Mutations in a minibinder against a CheW-like domain

The target is a CheW-like domain-containing protein from Desulfitobacteriaceae.

Target sequence: MKQYIEFTLGHESYAIGIGYVREIIKPIKITKLVGAPEFIKGVSKVRNEVITIIDLHQKFNIDSAFCETGESRIIILDFNSENVGLIVDNVVEILESENLESLSSIIHFEIISEIVKLEDRIIPIMNLERLFSNEVTQWLNSE

Starting binder, the first template: MTLLEEMREALKSKGGAITFTTDKNPGLRYKAQRDPEDGNIYLLITKISDPKGRIDEWYRYKTVEEVEARV

Modelled complex:
């Protein structure tokens, strides 16, 4: 049995493996960085850490830009010792499933490599290795 | 028995869990569980008023003392 955190971008659901999630917090001030790519929303200070906030709305072709509401959350990740968080429109629930399917490599979304099949819906699983394999990792490492 | 003592007892075993509220935040429900596979303690916070029981906040900790500090 594998567990995932379900979240939304716009009204579309996605999932991330629970082992990659350090914290889910309410939004705090995000300081924009001059010259950062569009998917870098900025940085936030969480206790004694500076967390880079990533916004995937544009990359996933969500019709509207991110608009913070009382439902918005930041998912702080535990991946490769990176201090990174995802800003999302809503966090839904913990999913438990053994029904995983790999997507074909010809699917345009490089970040989505698997899906969770539930009785009445299909939820794409975000692959963090693919998310951080190129643009994000290059920017974080450029100092 | 204090909340800390109750948490230590409930969470010393793999899969052990405790659900509680606090006077400090009476509208929130807390569930702390020691994961049976990775040994971390996961703290789920939900709003009692939310009929869907959606995740309000979520934290991963190594120790009960860290959970106590959050709540």
């Amino acid at each position: 049995m594998k567990q995932y955190i379900e979240f939304t971008l716009g009204h579309e659901s996605y999932a991330i493996g629970i082992g990659y999630v350090r914290e889910i917090i309410k939004p705090i001030k995000i300081t924009k960085l001059v010259g950062a790519p569009e998917f870098i929303k900025g940085v936030s200070k969480v206790r004694n850490e500076v967390i880079t906030i990533i916004d995937l709305h544009q990359k996933f072709n969500i019709d509207s830009a991110f608009c913070e509401t009382g439902e918005s959350r930041i998912i702080i990740l535990d991946f490769n010792s990176e201090n990174v968080g995802l800003i999302v429109d809503n966090v839904v629930e913990i999913l438990e499933s053994e029904n995983l399917e790999s997507l074909s490599s010809i699917i345009h979304f490089e970040i989505i490599s698997e899906i969770v099949k539930l009785e009445d819906r299909i939820i794409p699983i975000m692959n963090l290795e693919r998310l951080f394999s190129n643009e994000v990792t290059q920017w974080l490492n450029s100092e | 028995m204090t909340l800390l003592e109750e948490m230590r007892e409930a969470l010393k075993s793999k899969g052990g869990a405790i659900t509680f509220t606090t006077d400090k935040n009476p509208g929130l429900r807390y569930k702390a569980q020691r994961d049976p596979e990775d040994g971390n303690i996961y703290l789920l916070i939900t709003k009692i008023s939310d009929p869907k029981g959606r995740i309000d906040e979520w934290y991963r900790y190594k120790t009960v003392e860290e959970v106590e500090a959050r709540v």

All structures and effects described here come from computation, and none has been confirmed by experiment.

1. Describe the change in predicted affinity resulting from E57K. Prediction: Affinity falls. Glu57, on the binder's fourth strand, only brushes the target's Ile24, Ile25 and Lys26. The new lysine rests against Lys26, and binder Tyr59 loses contact with target Ile25. Bringing two positive side chains together may be a cost in this template, which stays unchanged.

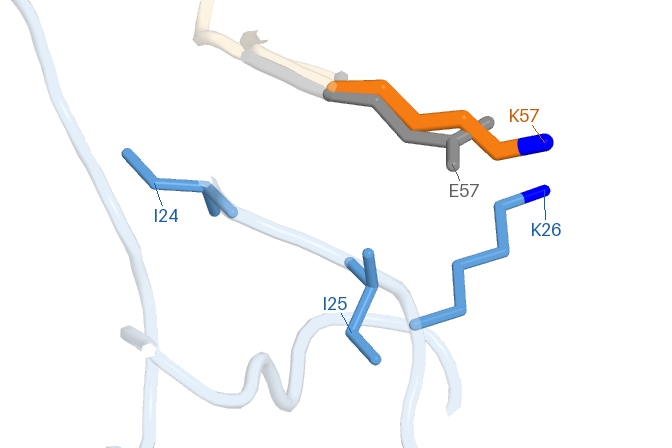
E57K near target Ile24, Ile25 and Lys26, with the old side chain in gray, the new one in orange and target residues in blue. Here and below, any dashes link polar atoms that lie close in one sampled model; the discussion ignores those that don't recur across predictions.

2. Does R54N/D56P weaken or strengthen predicted binding? Prediction: It weakens binding greatly. In the template, the binder's loop residue Arg54 forms a salt bridge with target Glu71, while Asp56, on the fourth strand, pairs with target Lys26 and Arg73. The variant removes both charges and has no dependable placement on the target. This pair alone cannot show which mutation is responsible.

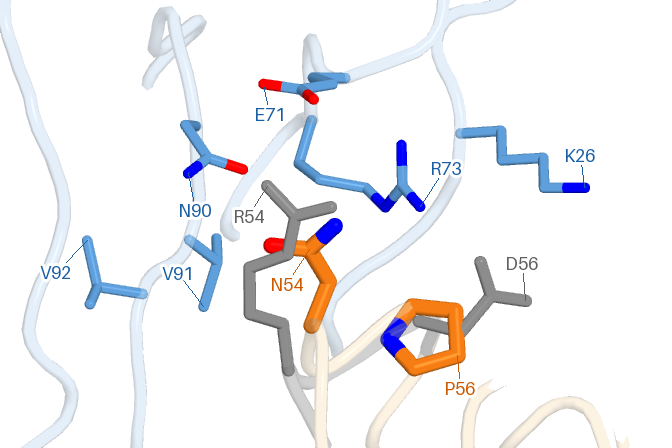
R54N/D56P with target Lys26, Glu71, Arg73, Asn90, Val91 and Val92.

3. Would Y59E/R60L be expected to hurt how this binder sticks to the target? Prediction: Yes, badly. On the binder's fourth strand, Tyr59 lies against target Glu23 and Ile25. Arg60 forms a salt bridge with target Asp78 and hydrogen bonds to the backbone at Gly19 and Arg22. The variant's binding mode is uncertain. A glutamate facing Glu23 could be repelled, and leucine cannot make arginine's polar side-chain contacts, so either mutation might contribute.

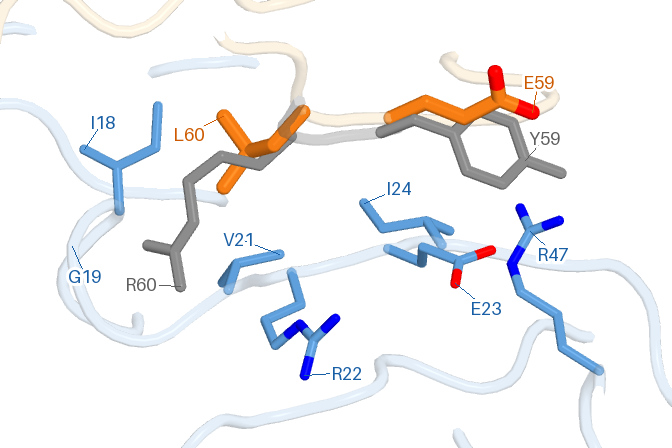
Y59E/R60L with target Ile18, Gly19, Val21, Arg22, Glu23, Ile24 and Arg47.

4. Describe the change in predicted affinity resulting from D56F. Prediction: Affinity drops. Phenylalanine keeps the backbone hydrogen bond to target Arg73 and leans on both Lys26 and Arg73, while binder Arg54 gains contact with target Val92. An uncharged ring cannot form the salt bridges of Asp56, however, and the extra packing apparently fails to repay their loss.

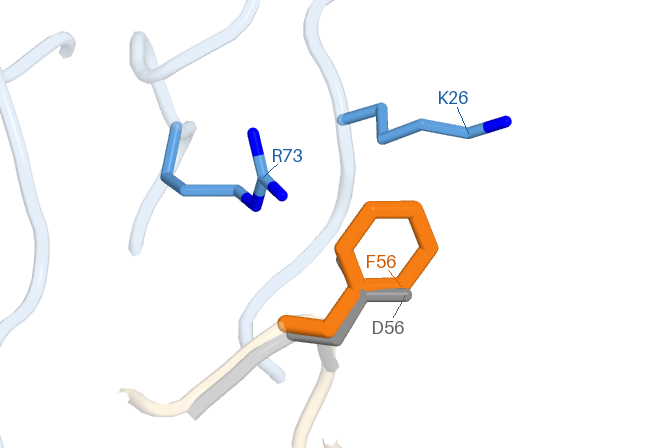
D56F beside target Lys26 and Arg73.

5. Does I55R/R60A weaken or strengthen predicted binding? Prediction: It weakens binding severely. The binder's loop residue Ile55 normally sits against target Val91 and Glu93, its backbone hydrogen bonded to Val92. The variant puts a charge at this partly nonpolar site and also strips away the arginine that reaches target Asp78. No reliable complex emerges, and the two effects cannot be separated.

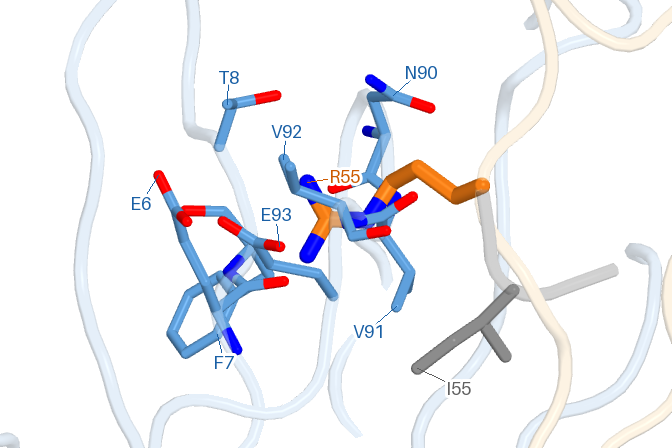
I55R, with the variant laid onto the template's pose, near target Glu6, Phe7, Thr8 and Asn90 through Glu93.

6. Would I55D be expected to hurt binding? Prediction: Yes, very much. With only this residue changed, the binder no longer settles into a clear position. Aspartate offers little nonpolar surface to target Val91 and would bring a negative charge close to Glu93. The site probably needs the hydrophobic bulk that isoleucine supplies.

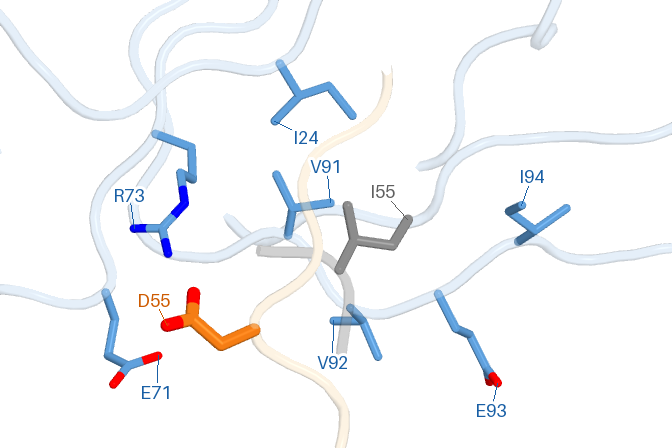
I55D, with the variant laid onto the template's pose, near target Ile24, Glu71, Arg73 and Val91 through Ile94.

7. Describe the change in predicted affinity resulting from D56P. Prediction: Affinity falls sharply, and the docking becomes uncertain. Proline cannot pair with target Lys26 and Arg73, and its ring constrains the binder's backbone where the loop enters the fourth strand. This mutation is enough to account for the loss in variant 2, without any help from R54N.

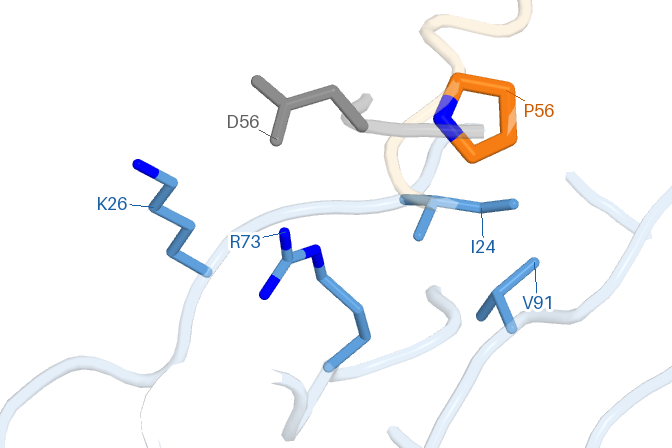
D56P with target Ile24, Lys26, Arg73 and Val91.

8. Does D56L weaken or strengthen predicted binding? Prediction: It weakens binding greatly. Leucine touches target Lys26 and retains the backbone hydrogen bond to Arg73, but the aspartate's salt bridges are gone. Lost charge pairing is again the likely cause. Unlike phenylalanine, leucine does not rest on Arg73, though that may not explain the whole gap between them.

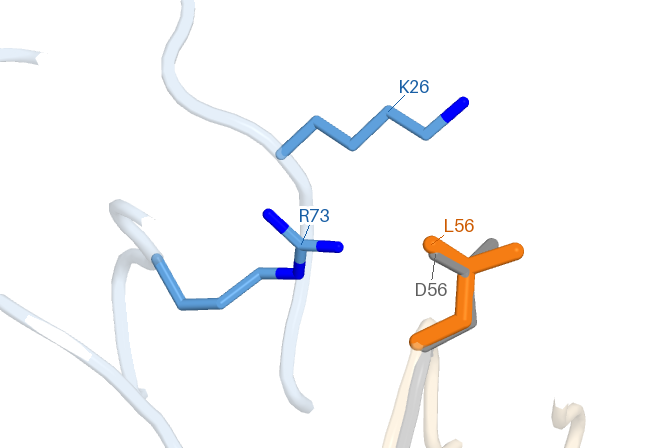
D56L beside target Lys26 and Arg73.

9. Would P26D be expected to hurt binding? Prediction: No, it likely has no real effect. The binder's Pro26 is in a loop that makes no lasting contact with the target, and aspartate makes none either. The added charge seems to have nothing to act on, and the starting design remains the template.

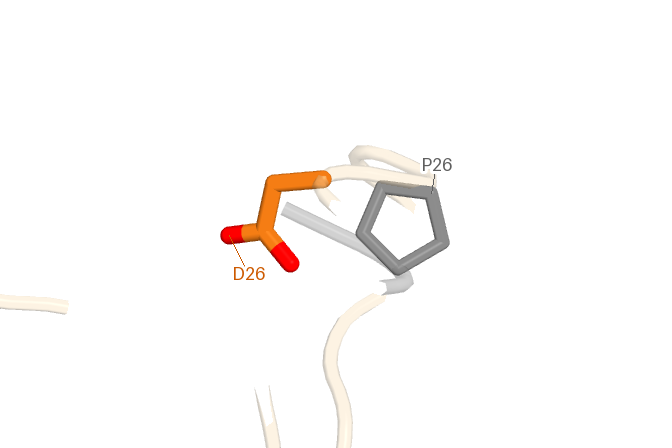
P26D, with no target residue close enough to be drawn.

10. Describe the change in predicted affinity resulting from Y59F. Prediction: Affinity rises. Without the hydroxyl, the ring still lies against target Glu23 and Ile25. Binder Ile55 now reaches target Ile24, and binder Glu57 touches Ile25 and hydrogen bonds to the backbone of Lys26, while Arg60 gives up its bond to target Gly19. The gain may come from this resettling of neighbors, since the ring's own partners are unchanged. This variant becomes the template.

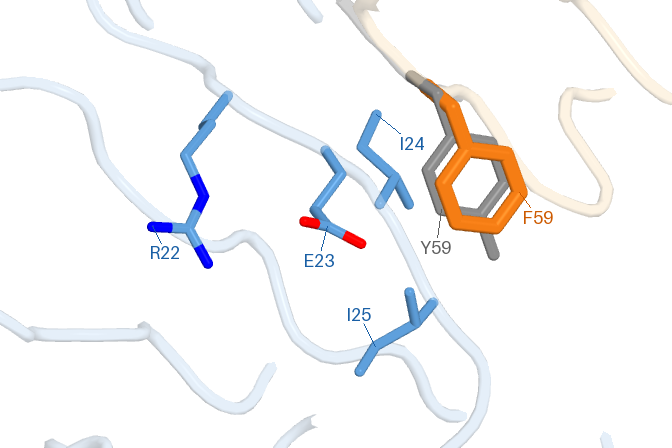
Y59F alongside target Arg22, Glu23, Ile24 and Ile25.

11. Does I55Y weaken or strengthen predicted binding? Prediction: It weakens binding drastically. In this template, Ile55 fits among target Ile24, Val91 and Glu93. With tyrosine, the binder cannot be placed with any certainty. A long, flat ring with a polar tip is probably a poor match for a space that suits a compact aliphatic side chain.

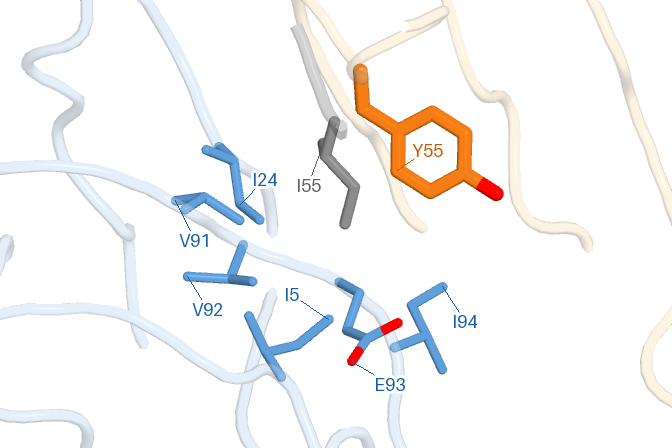
I55Y with target Ile5, Ile24 and Val91 through Ile94.

12. Would R60E be expected to hurt binding? Prediction: Yes, severely. Binder Arg60 lies along target Arg22, shares a backbone hydrogen bond with it and forms a salt bridge with Asp78. Glutamate would face Asp78 with a like charge, and the variant has no well-defined bound position. Together with the leucine and alanine variants, each of which carries another mutation, this suggests that arginine's reach and polar tip matter.

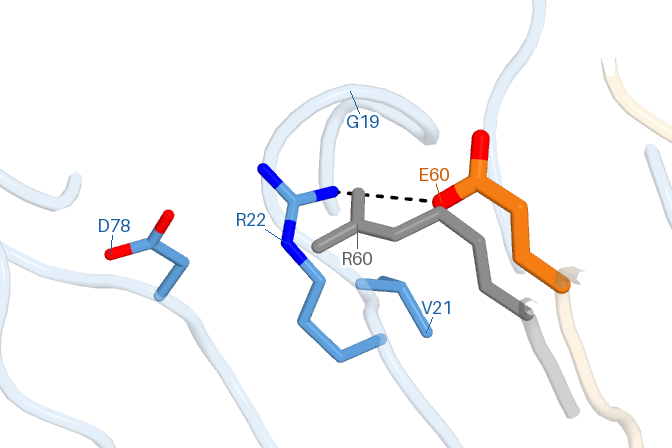
R60E with target Gly19, Val21, Arg22 and Asp78.

13. Describe the change in predicted affinity resulting from W58F. Prediction: Affinity increases. Trp58, on the binder's fourth strand, covers target Ile18 and Val21 through Ile24, and its backbone pairs with Ile24. Phenylalanine keeps all of this and also reaches Ile5. Binder Tyr42 now meets target Ile18 and Ile94 and hydrogen bonds to Gln3, and binder Lys47 is no longer close to the like-charged target Arg73. Binder Ile55 and Glu57 lose their packing against Ile24 and Ile25, respectively. The smaller ring plausibly seats better in this hydrophobic patch and lets Tyr42 approach. W58F joins Y59F in the template.

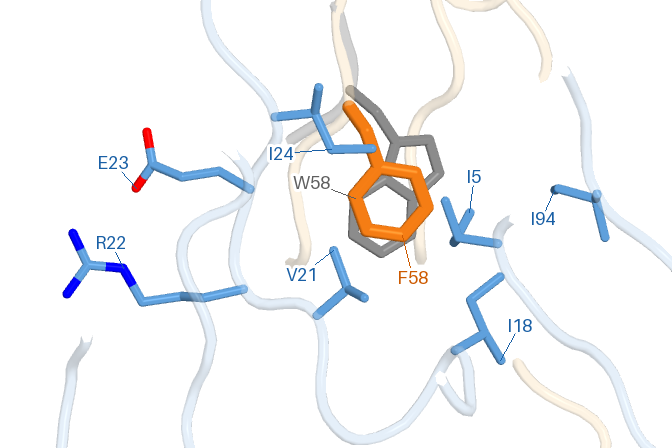
W58F among target Ile5, Ile18, Val21 through Ile24, and Ile94.

14. Does R54D/I55L weaken or strengthen predicted binding? Prediction: Neither; it holds about steady. Position 54 trades its salt bridge with target Glu71 for a hydrogen bond to Asn90. Leucine keeps contact with target Val91 and makes backbone hydrogen bonds to Val91 and Val92, but touches less of the surrounding strand. Binder Arg60 gains packing against target Asp78, while Tyr42 loses its bond to Gln3 and its contact with Ile94. Leucine seems acceptable in this pairing, perhaps because it resembles isoleucine. The template is unchanged.

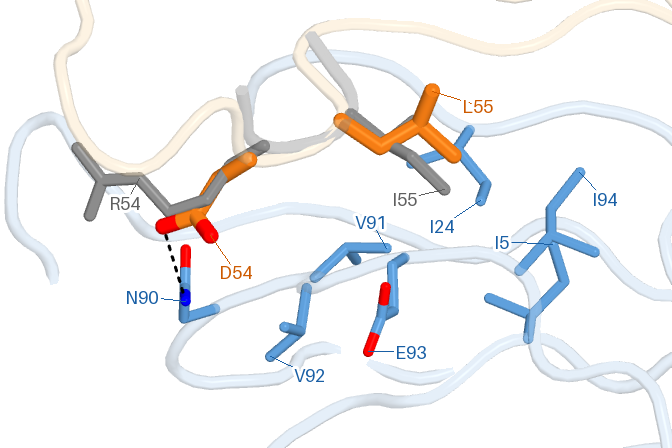
R54D/I55L with target Ile5, Ile24 and Asn90 through Ile94.

15. Would D56V be expected to hurt binding? Prediction: Yes, it hurts. Valine keeps only the backbone hydrogen bond to target Arg73, and binder Ile55 shifts its backbone bond from target Val92 to Val91. Like the other replacements for Asp56, valine cannot form salt bridges with Lys26 and Arg73, which points to the negative charge as the valuable feature.

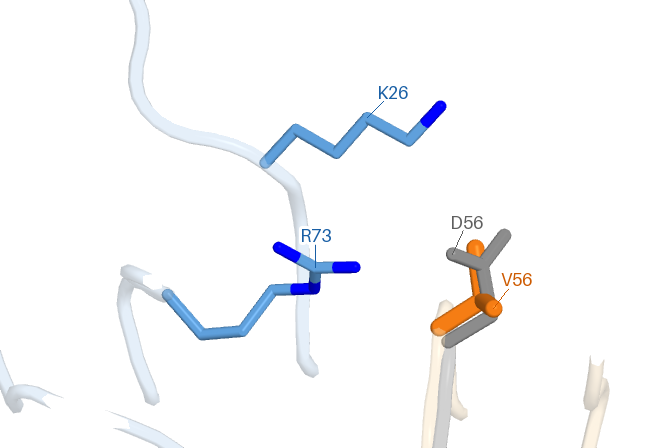
D56V beside target Lys26 and Arg73.

16. Describe the change in predicted affinity resulting from E57K in the current template. Prediction: Affinity holds roughly steady. Glu57 only skims target Ile24, Ile25 and Lys26, and lysine just grazes Ile24. Binder Lys47 comes near the like-charged target Lys26, while Ile55 adds a backbone bond to target Val91. Unlike in variant 1, Lys57 does not press against Lys26, which may be why it is tolerated here. The template stays as it is.

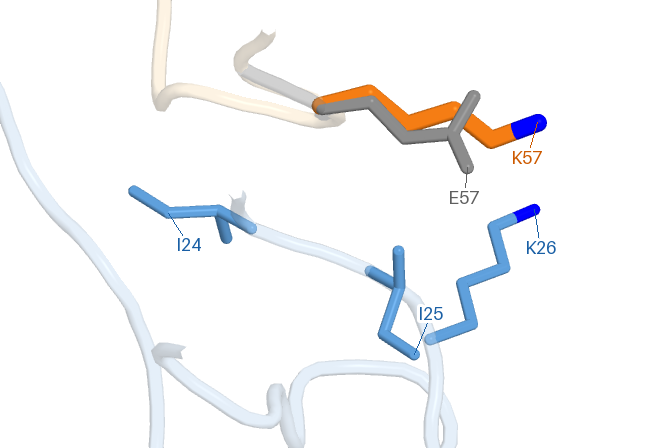
E57K near target Ile24, Ile25 and Lys26.

17. Does R54A weaken or strengthen predicted binding? Prediction: Neither; it is about the same. Alanine gives up the salt bridge with target Glu71 and makes only glancing contact with Asn90, Val91 and Val92. Binder Ile55 moves its backbone bond from Val92 to Val91. In agreement with variant 14, this salt bridge appears dispensable, unlike those of Asp56. The mutation is not carried forward.

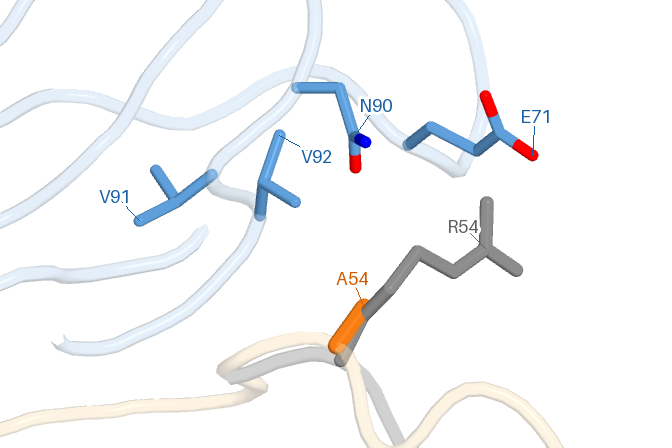
R54A with target Glu71, Asn90, Val91 and Val92.

18. Would Y42W/E57K be expected to hurt binding? Prediction: No, it should help. On the binder's third strand, tryptophan keeps tyrosine's hydrogen bond to target Gln3 and its contacts with Ile18 and Ile94, though it no longer rests against Gln3. Lys57 only grazes target Ile24, binder Lys47 nears target Lys26, and the backbone bond of Ile55 moves from Val92 to Val91. Because E57K alone is neutral in this template, Y42W probably supplies the gain, alone or in concert with it. The contacts do not show why, but a broader ring may cover the isoleucines better. Both mutations enter the template.

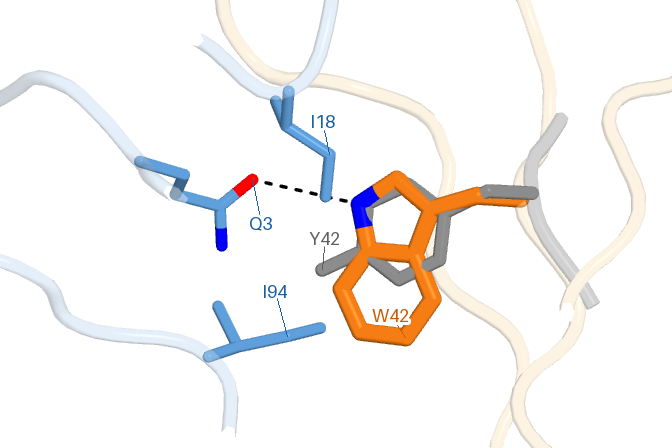
Y42W with target Gln3, Ile18 and Ile94.

19. Describe the change in predicted affinity resulting from F59Y. Prediction: Affinity is essentially unchanged. Either ring lies against target Glu23, and the restored hydroxyl finds no new partner. The advantage of phenylalanine in variant 10 thus seems to depend on the surrounding residues. The template keeps Phe59.

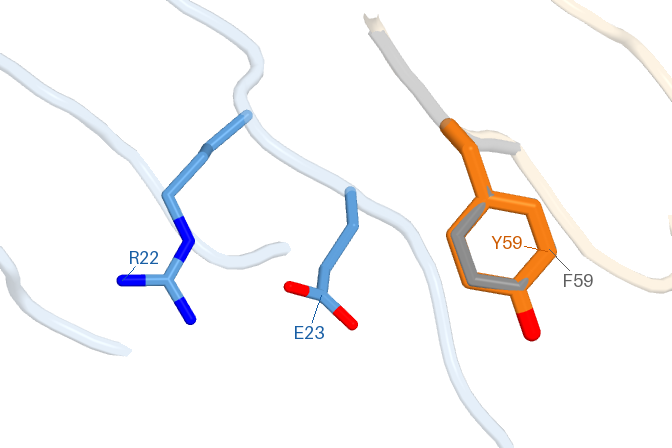
F59Y alongside target Arg22 and Glu23.

The best design is variant 18, which carries Y42W/E57K/W58F/Y59F relative to the start. It has a confidently modelled interface and is predicted to bind far better than the starting binder.

Final sequence: MTLLEEMREALKSKGGAITFTTDKNPGLRYKAQRDPEDGNIWLLITKISDPKGRIDKFFRYKTVEEVEARV

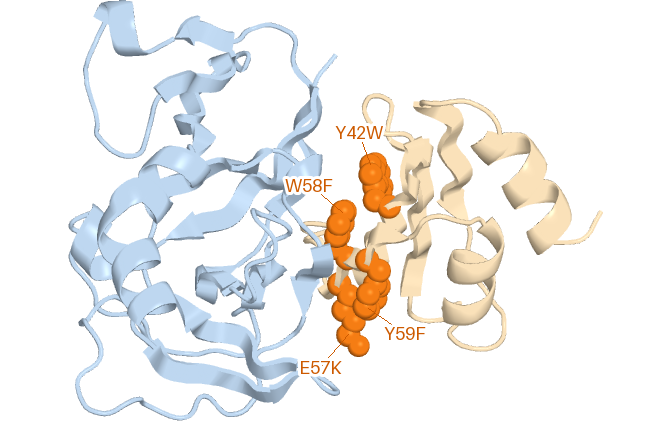
The final complex, with the target in pale blue, the binder in pale orange and the side chains that differ from the start as orange spheres.

The predictions favor a binder whose fourth strand pairs, backbone to backbone, with target Arg22 and Ile24, and whose aromatic side chains cover the hydrophobic surface alongside. Phenylalanine is preferred to tryptophan at binder position 58, against target Ile5, Ile18, Val21 and Ile24. Tryptophan at 42, tested only with Lys57, suits target Ile18 and Ile94 while hydrogen bonding to Gln3. Either phenylalanine or tyrosine serves at 59, over target Glu23.

The models also favor a compact aliphatic residue at binder position 55, against target Val91, and aspartate at 56, facing target Lys26 and Arg73. Arginine is favored at 60, where it pairs with target Asp78 in earlier templates and hydrogen bonds to the backbone of Ile18 and Val21 in the final design. Binder positions 26 and 54 appear permissive, and the effect of lysine at 57 depends on context. The changes predicted to cost binding, and so best avoided, are charged or bulky aromatic residues at 55, nonpolar residues or proline at 56, and the loss of arginine at 60, most clearly its replacement by an acid.